User: Which surface does this minibinder cover on its target, a DUF167 domain-containing protein from Nitrososphaerota?

Target: MLYQVRVEFNKDFVDVNNNEITVGVRSKPIDGEANKEIIKKLSKHFGVSSANVRIRSGHKSKNKIVEII

Starting design: SDEEREELERRAQRLLRRAIQLGNQMEEAIRRGDRAGRRELRALRAQMRSVKRQVDALARRGIDEARDFQGIVDDMIRLADRALA

Predicted structure:
């Protein structure tokens, strides 16, 4: 399932509405740390392995496409 | 102009939302695997091909957001091609 994910910084939450997700992260927007936190939060929220959460587009952007199998 | 570029960027965002919706519908049609699912997949592929043409045009005009998701649009069309072969 593909989702459009928007990232907010200095927050800690996951909000899912249909095919759109807003995720709040504490990590700084550098060197993939936010991406690691996003994968962890989404895998926990959906109850899947982190291997089943893949960032397909927007690795350096606040607007990402994420696949969750 | 700045106004024209912003309009093109808004078009790219609308195309991205549509591509995500179509892609999820295409995956569901593939999971069904019956005649109705295959018929729906052909219609969805046609719609995704229309999205591809518009995304490619925006990418050629220098819209970075369109370039960022060209690969996903291409992948979804290839997925449909394989499922319908």
């Amino acid at each position: 399932m593909l989702y459009q994910v928007r990232v907010e910084f200095n927050k800690d939450f996951v909000d899912v509405n249909n095919n759109e997700i807003t995720v709040g992260v504490r990590s700084k927007p550098i060197d993939g740390e936010a991406n690691k936190e996003i994968i962890k939060k989404l895998s926990k929220h959906f109850g899947v392995s982190s291997a089943n959460v893949r960032i397909r587009s927007g690795h350096k952007s606040k607007n990402k496409i994420v696949e969750i199998i | 102009s700045d106004e024209e570029r912003e309009e093109l960027e808004r078009r790219a965002q609308r195309l991205l939302r549509r591509a995500i919706q179509l892609g999820n519908q295409m995956e569901e049609a593939i999971r069904r695997g019956d005649r109705a699912g295959r018929r729906e997949l052909r219609a969805l592929r046609a719609q995704m091909r229309s999205v591809k043409r518009q995304v490619d045009a925006l990418a050629r005009r220098g819209i970075d957001e369109a370039r960022d998701f060209q690969g996903i649009v291409d992948d979804m069309i290839r997925l449909a091609d394989r499922a319908l072969a």

Expert: It covers a patch of beta strands where the target's nonpolar M1, L2 and I65 lie among polar Q4 and S57 and charged R56 and E67. The 85-residue binder meets them with helices 1 and 3. Every statement about binding here rests on a prediction, with structures and outcomes alike computed rather than measured.

User: In binder helix 3, D68 makes a backbone hydrogen bond to target S57, and I72 rests against target R56 and I65. What does D68N+I72L do?

Expert: The pair is computed to be neutral, so the start remains the working design. Binder N68 only grazes the target, L72 lies against target L2 and I65, and binder L16 gains contact with target Q4. The gains and losses may cancel.

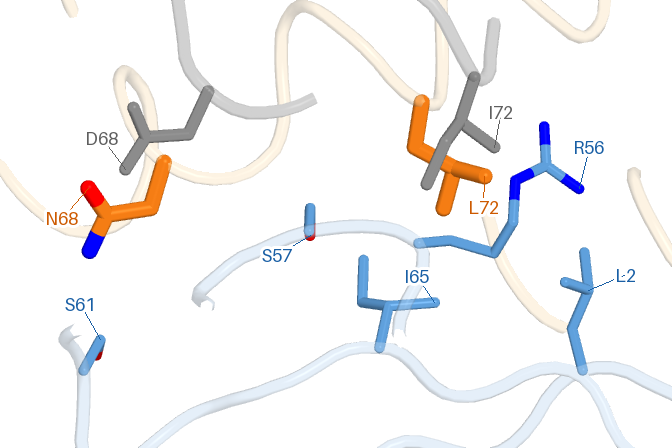
D68N+I72L near target L2, R56, S57 and I65, with old side chains gray, new ones orange and target residues blue. In every panel, a dashed line is a polar contact in that particular model; the text follows the consensus of the predictions, so the two can differ.

User: What about tyrosine at both of those positions, D68Y+I72Y?

Expert: This variant is computed to be unfavorable. The binder cannot be placed reliably, so no contacts explain it, though two bulky rings with polar tips may be hard to accommodate.

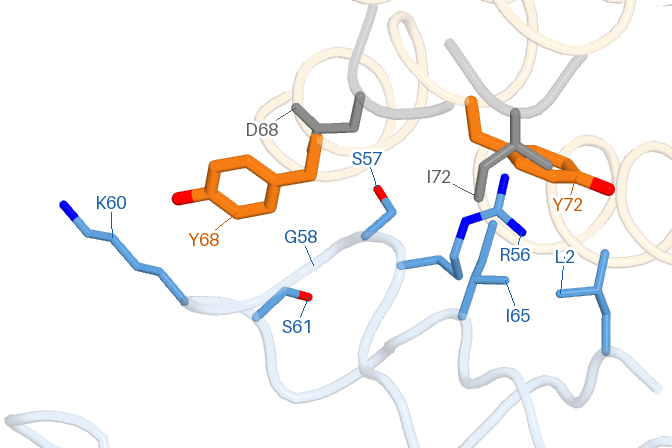
D68Y+I72Y beside target L2, R56, S57, S61 and I65.

User: Binder N24, in helix 1, touches target M1 and hydrogen bonds to the backbone of target L2. Binder F69, in helix 3, just brushes target S57 and I65. How does N24S+F69Q fare?

Expert: The computed effect is unfavorable, and the docking is uncertain. Serine may be too short to reach the target backbone, but its effect cannot be separated from that of F69Q.

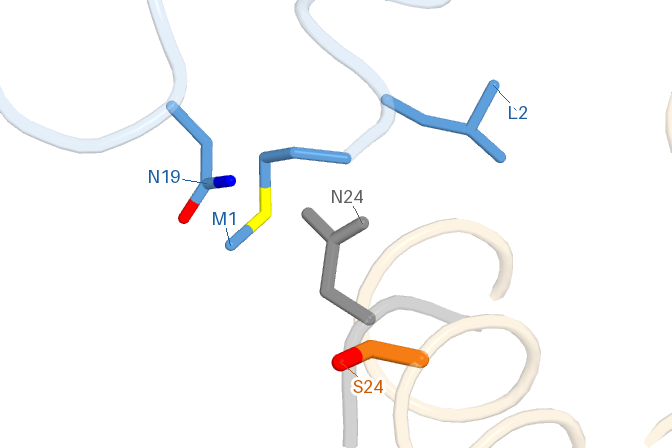
N24S with target M1, L2 and N19.

User: D75, in binder helix 3, forms a salt bridge with target R56. What happens with D75W?

Expert: It is computed to make little difference and is not kept. The tryptophan leans on target R56, and binder L16 picks up target Q4, so new packing plausibly offsets the lost charge pair.

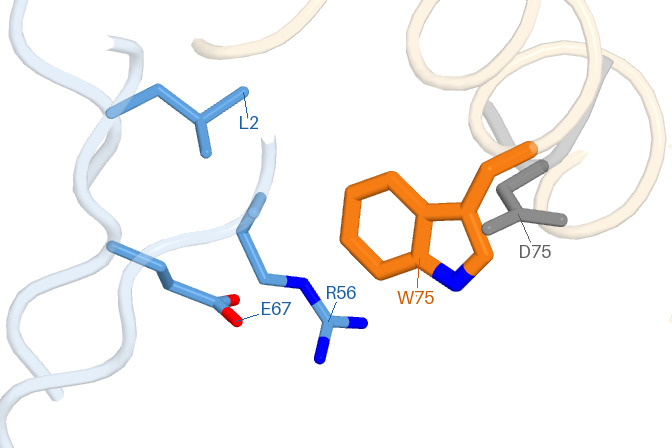
D75W with target L2, R56 and E67.

User: Binder L16, in helix 1, touches target I65, as does binder I72. What about L16Q+I72F?

Expert: This is computed to be strongly favorable and becomes the working design. Binder Q16 hydrogen bonds to target Q4, while F72 spans target L2, R56 and I65. Binder Q13 loses its bond to target Q4, and the salt bridge with target R56 passes from binder D75 to E27. The ring probably covers the nonpolar patch more fully while the amide suits a polar neighbor, but their shares are unknown.

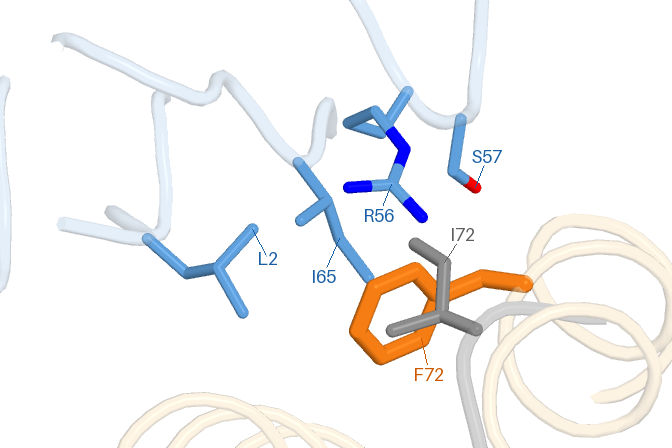
I72F with target L2, R56, S57 and I65.

User: With binder F72 on that patch and F69 still at the fringe, what does F69E+F72Y give?

Expert: A strongly unfavorable computed result, with no dependable placement of the binder. Burying a hydroxyl or bringing a charge near target I65 could be costly. Both variants with Y72 fare poorly, though each carries another substitution.

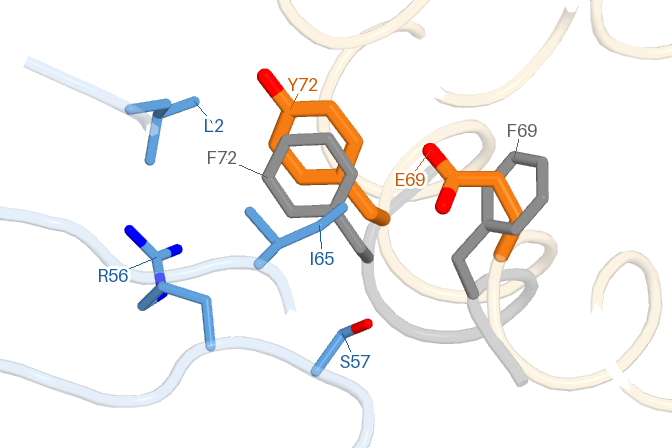
F69E+F72Y near target L2, R56, S57 and I65.

User: Binder D68 now hydrogen bonds to target S61 as well as S57, while F69 makes scant contact. And D68S+F69N?

Expert: The pair is computed to be favorable and is carried forward. Binder S68 keeps the backbone bond to target S57, and N69 adds its own hydrogen bond there. The bond to target S61 goes, as does binder E27's salt bridge. A small amide may suit this polar edge better than a scarcely used ring.

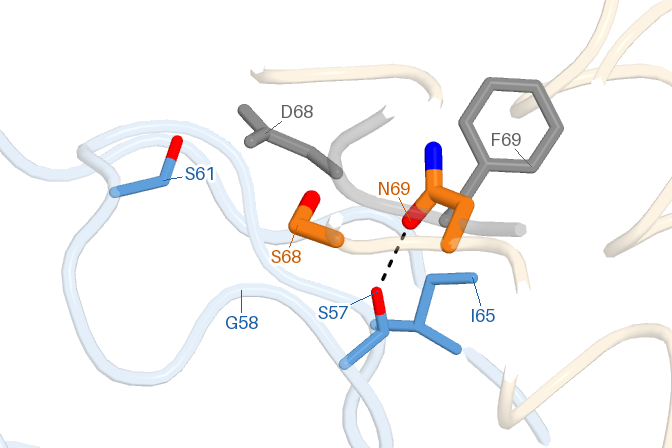
D68S+F69N with target S57, G58, S61 and I65.

User: What if F72D alone replaces the binder ring lying across target L2, R56 and I65?

Expert: That is computed to be highly unfavorable, and no trustworthy arrangement of the complex emerges. Although target R56 offers an opposite charge, aspartate probably cannot replace the nonpolar packing and is costly to strip of water.

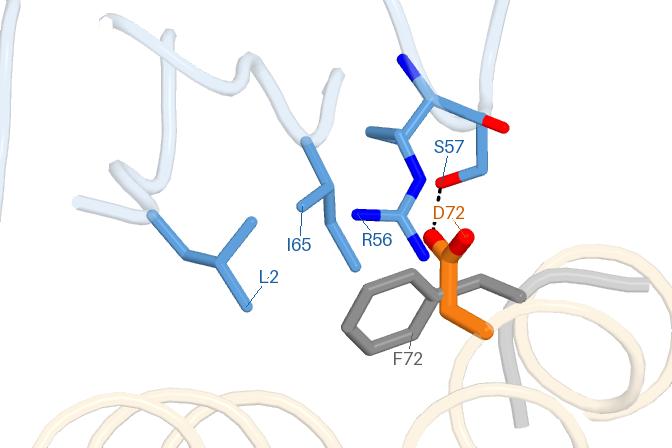
F72D beside target L2, R56, S57 and I65.

User: Binder R17, in helix 1, lies against target Q4, and E65, in helix 3, skims target N63. How does R17P+E65A compare?

Expert: It is computed to be unfavorable by a wide margin. Binder P17 hardly reaches target Q4, and A65 has no consistent partner. Proline lacks the backbone hydrogen that a helix needs, so distortion of helix 1 is plausible, though E65A may contribute.

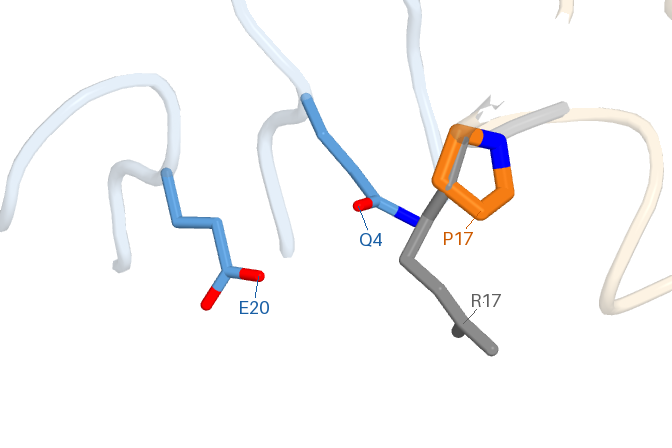
R17P with target Q4 and E20.

User: E27, in binder helix 1, sits near the like charge of target E67, and binder D75 now only grazes target R56. What of E27D+D75L?

Expert: The computed outcome is strongly unfavorable. The binder's position is unresolved, leaving the cause unclear. Aspartate retains the negative charge on a shorter arm, while leucine removes a charge complementary to target R56.

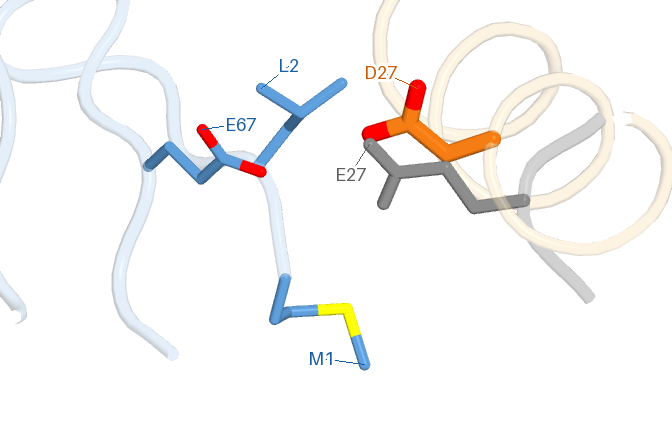
E27D with target M1, L2 and E67.

User: And E27Q alone, at that same position facing target E67?

Expert: This substitution is computed to be favorable and joins the working design. Binder Q27 hydrogen bonds to target E67 and rests on target L2. The likely reason is that glutamine keeps glutamate's reach while exchanging a repelling charge for a hydrogen bond donor.

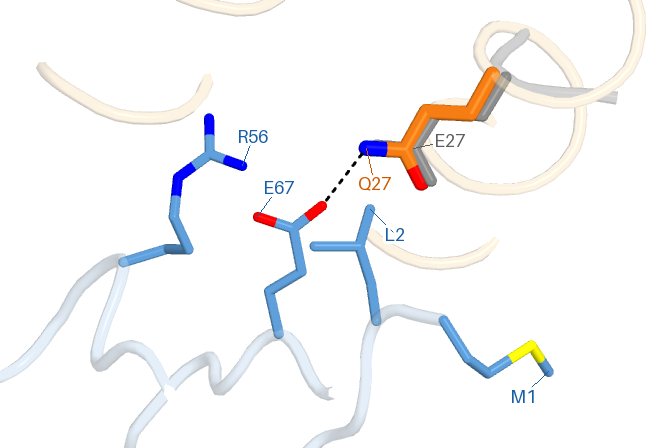
E27Q with target M1, L2, R56 and E67.

User: Binder I20, in helix 1, contacts target L2, Q4 and I65, sharing the nonpolar patch with binder F72. What does I20M+F72T do?

Expert: Together they are computed to be very unfavorable. M20 shifts to target L2, Y3 and N19, while T72 touches target I65 and hydrogen bonds to S57. Binder S68 and N69 lose their bonds to target S57, and binder Q27 leaves target L2. New links from binder Q16 to the target N63 backbone and from binder D75 to target R56 apparently cannot compensate for a less well covered patch.

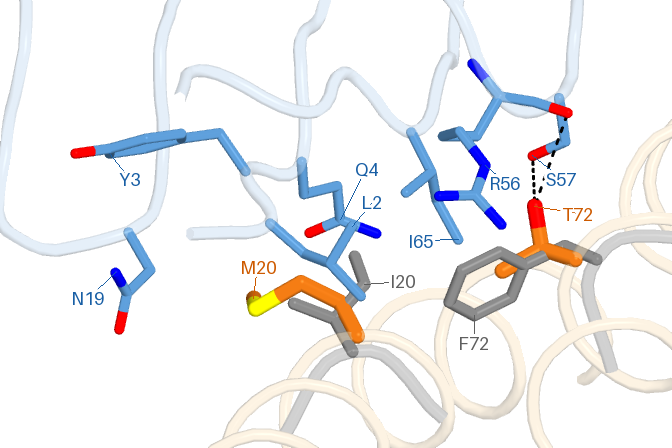
I20M+F72T among target L2, Y3, Q4, N19, R56, S57 and I65.

User: Binder Q27 bonds to target E67, and binder N69 to target S57. How about Q27R+N69F?

Expert: A large unfavorable change is computed. R27 forms a salt bridge with target E67 but also approaches the positive target R56. F69 makes only glancing contact, and neither it nor binder S68 bonds to target S57. Repulsion, lost hydrogen bonds or both may outweigh the bridge.

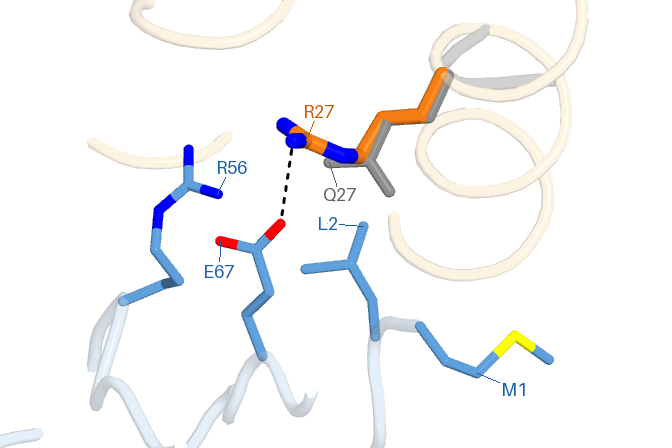
Q27R with target M1, L2, R56 and E67.

User: In binder helix 1, Q13 scarcely meets target N63, while I20 sits on target L2, Q4 and I65. What comes of Q13L+I20V?

Expert: The variant is computed to be favorable and becomes the working design. L13 lies against target N63 and makes a backbone hydrogen bond to target Q4. V20 keeps isoleucine's partners and adds target Y3. Binder Q16 gains packing against target Q4 and a bond to the N63 backbone, and binder E65 bonds to target S61, though binder S68 releases target S57. The smaller valine may let the helix settle closer, but neither substitution is tested alone.

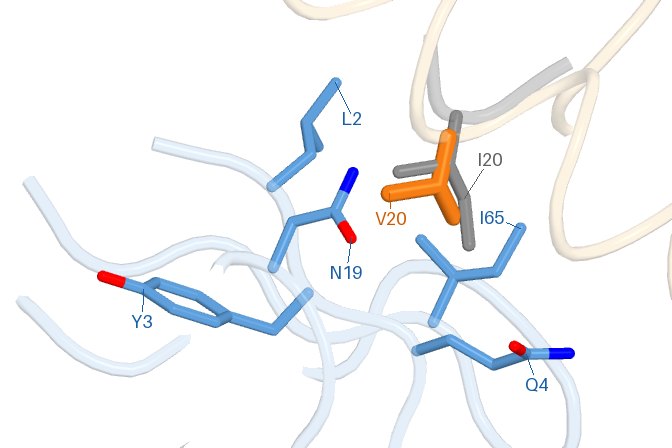
I20V with target L2, Y3, Q4, N19 and I65.

User: Binder Q27 still touches target L2 and E67, and binder F72 covers target L2, R56 and I65. What about Q27R+F72W?

Expert: It is computed to be unfavorable. W72 keeps those partners and adds target S57, to which binder S68 bonds again. R27 touches target L2 and pairs with E67, once more close to target R56. That repulsion could explain both arginine variants, although tryptophan's bulk may also matter.

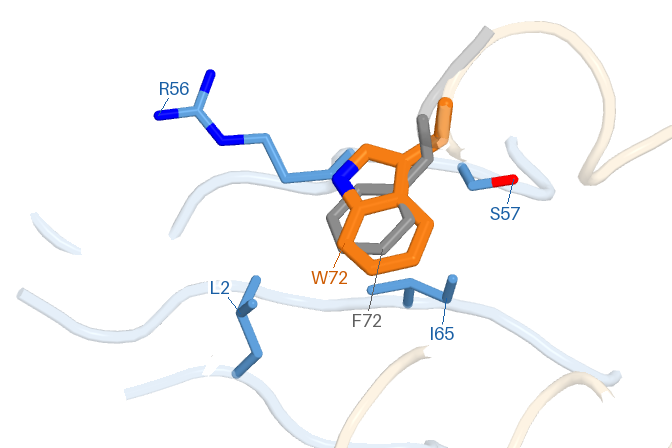
F72W with target L2, R56, S57 and I65.

User: Binder Q16 rests against target Q4 and I65 and hydrogen bonds to Q4 and the N63 backbone. What does Q16E change?

Expert: Its computed effect is unfavorable. E16 still bonds to target Q4 and touches I65, but the packing against Q4 and the backbone bond disappear, along with binder N69's bond to target S57. Glutamate lacks glutamine's donor group, which a backbone carbonyl there probably needs.

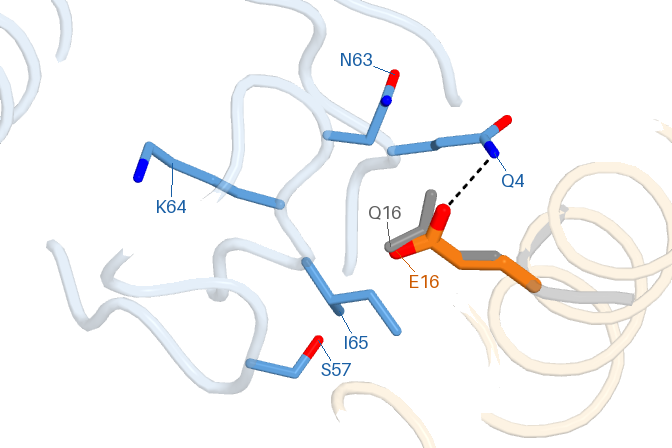
Q16E with target Q4, S57, N63 and I65.

User: Binder S68 now lightly brushes target S57 and G58. And S68E?

Expert: That is computed to be neutral, leaving the working design as it is. E68 lies against G58 in a target loop, where its charge can probably stay exposed to water.

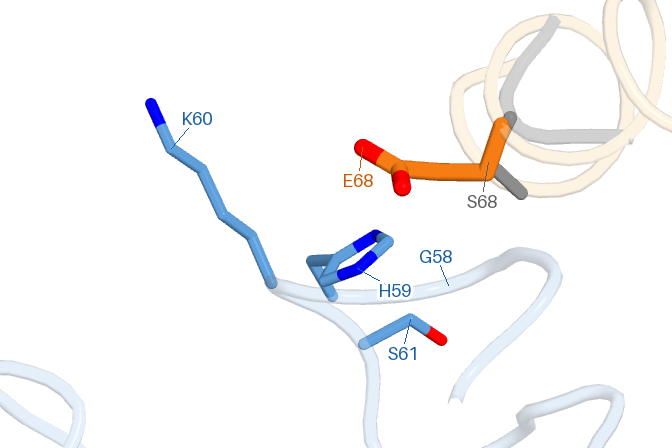
S68E with target G58, H59, K60 and S61.

User: Which design is best overall, and what does this target want from a binder?

Expert: The best carries Q13L+L16Q+I20V+E27Q+D68S+F69N+I72F. It is computed to be strongly favorable relative to the start, with a confidently predicted interface.

Final design: SDEEREELERRALRLQRRAVQLGNQMQEAIRRGDRAGRRELRALRAQMRSVKRQVDALARRGIDEARSNQGFVDDMIRLADRALA

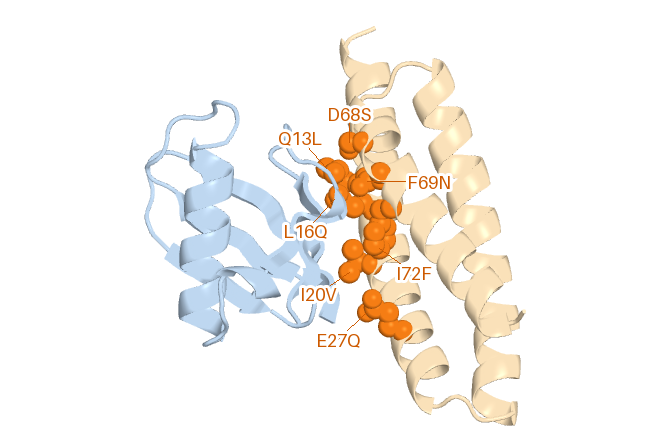
The final complex, with the target pale blue, the binder pale orange and side chains that differ from the start as orange spheres.

The predictions favor a nonpolar center over target L2 and I65, supplied by phenylalanine at binder position 72 and a compact valine at 20, with leucine at 13 against target N63. Around it they favor neutral amides: binder Q16 for target Q4 and the N63 backbone, N24 for the target L2 backbone, Q27 for target E67, and N69 for target S57. Single substitutions support the choices at 16, 27 and 72, while the others rest on pairs. Binder R17 and E65 add contacts with target Q4 and S61, and positions 68 and 75 tolerate some change.

The predictions argue against acidic side chains at binder positions 16, 27 and 72. Less certainly, they also discourage tyrosine, threonine or tryptophan at 72, proline within helix 1, and arginine at 27, where the target presents both charges close together.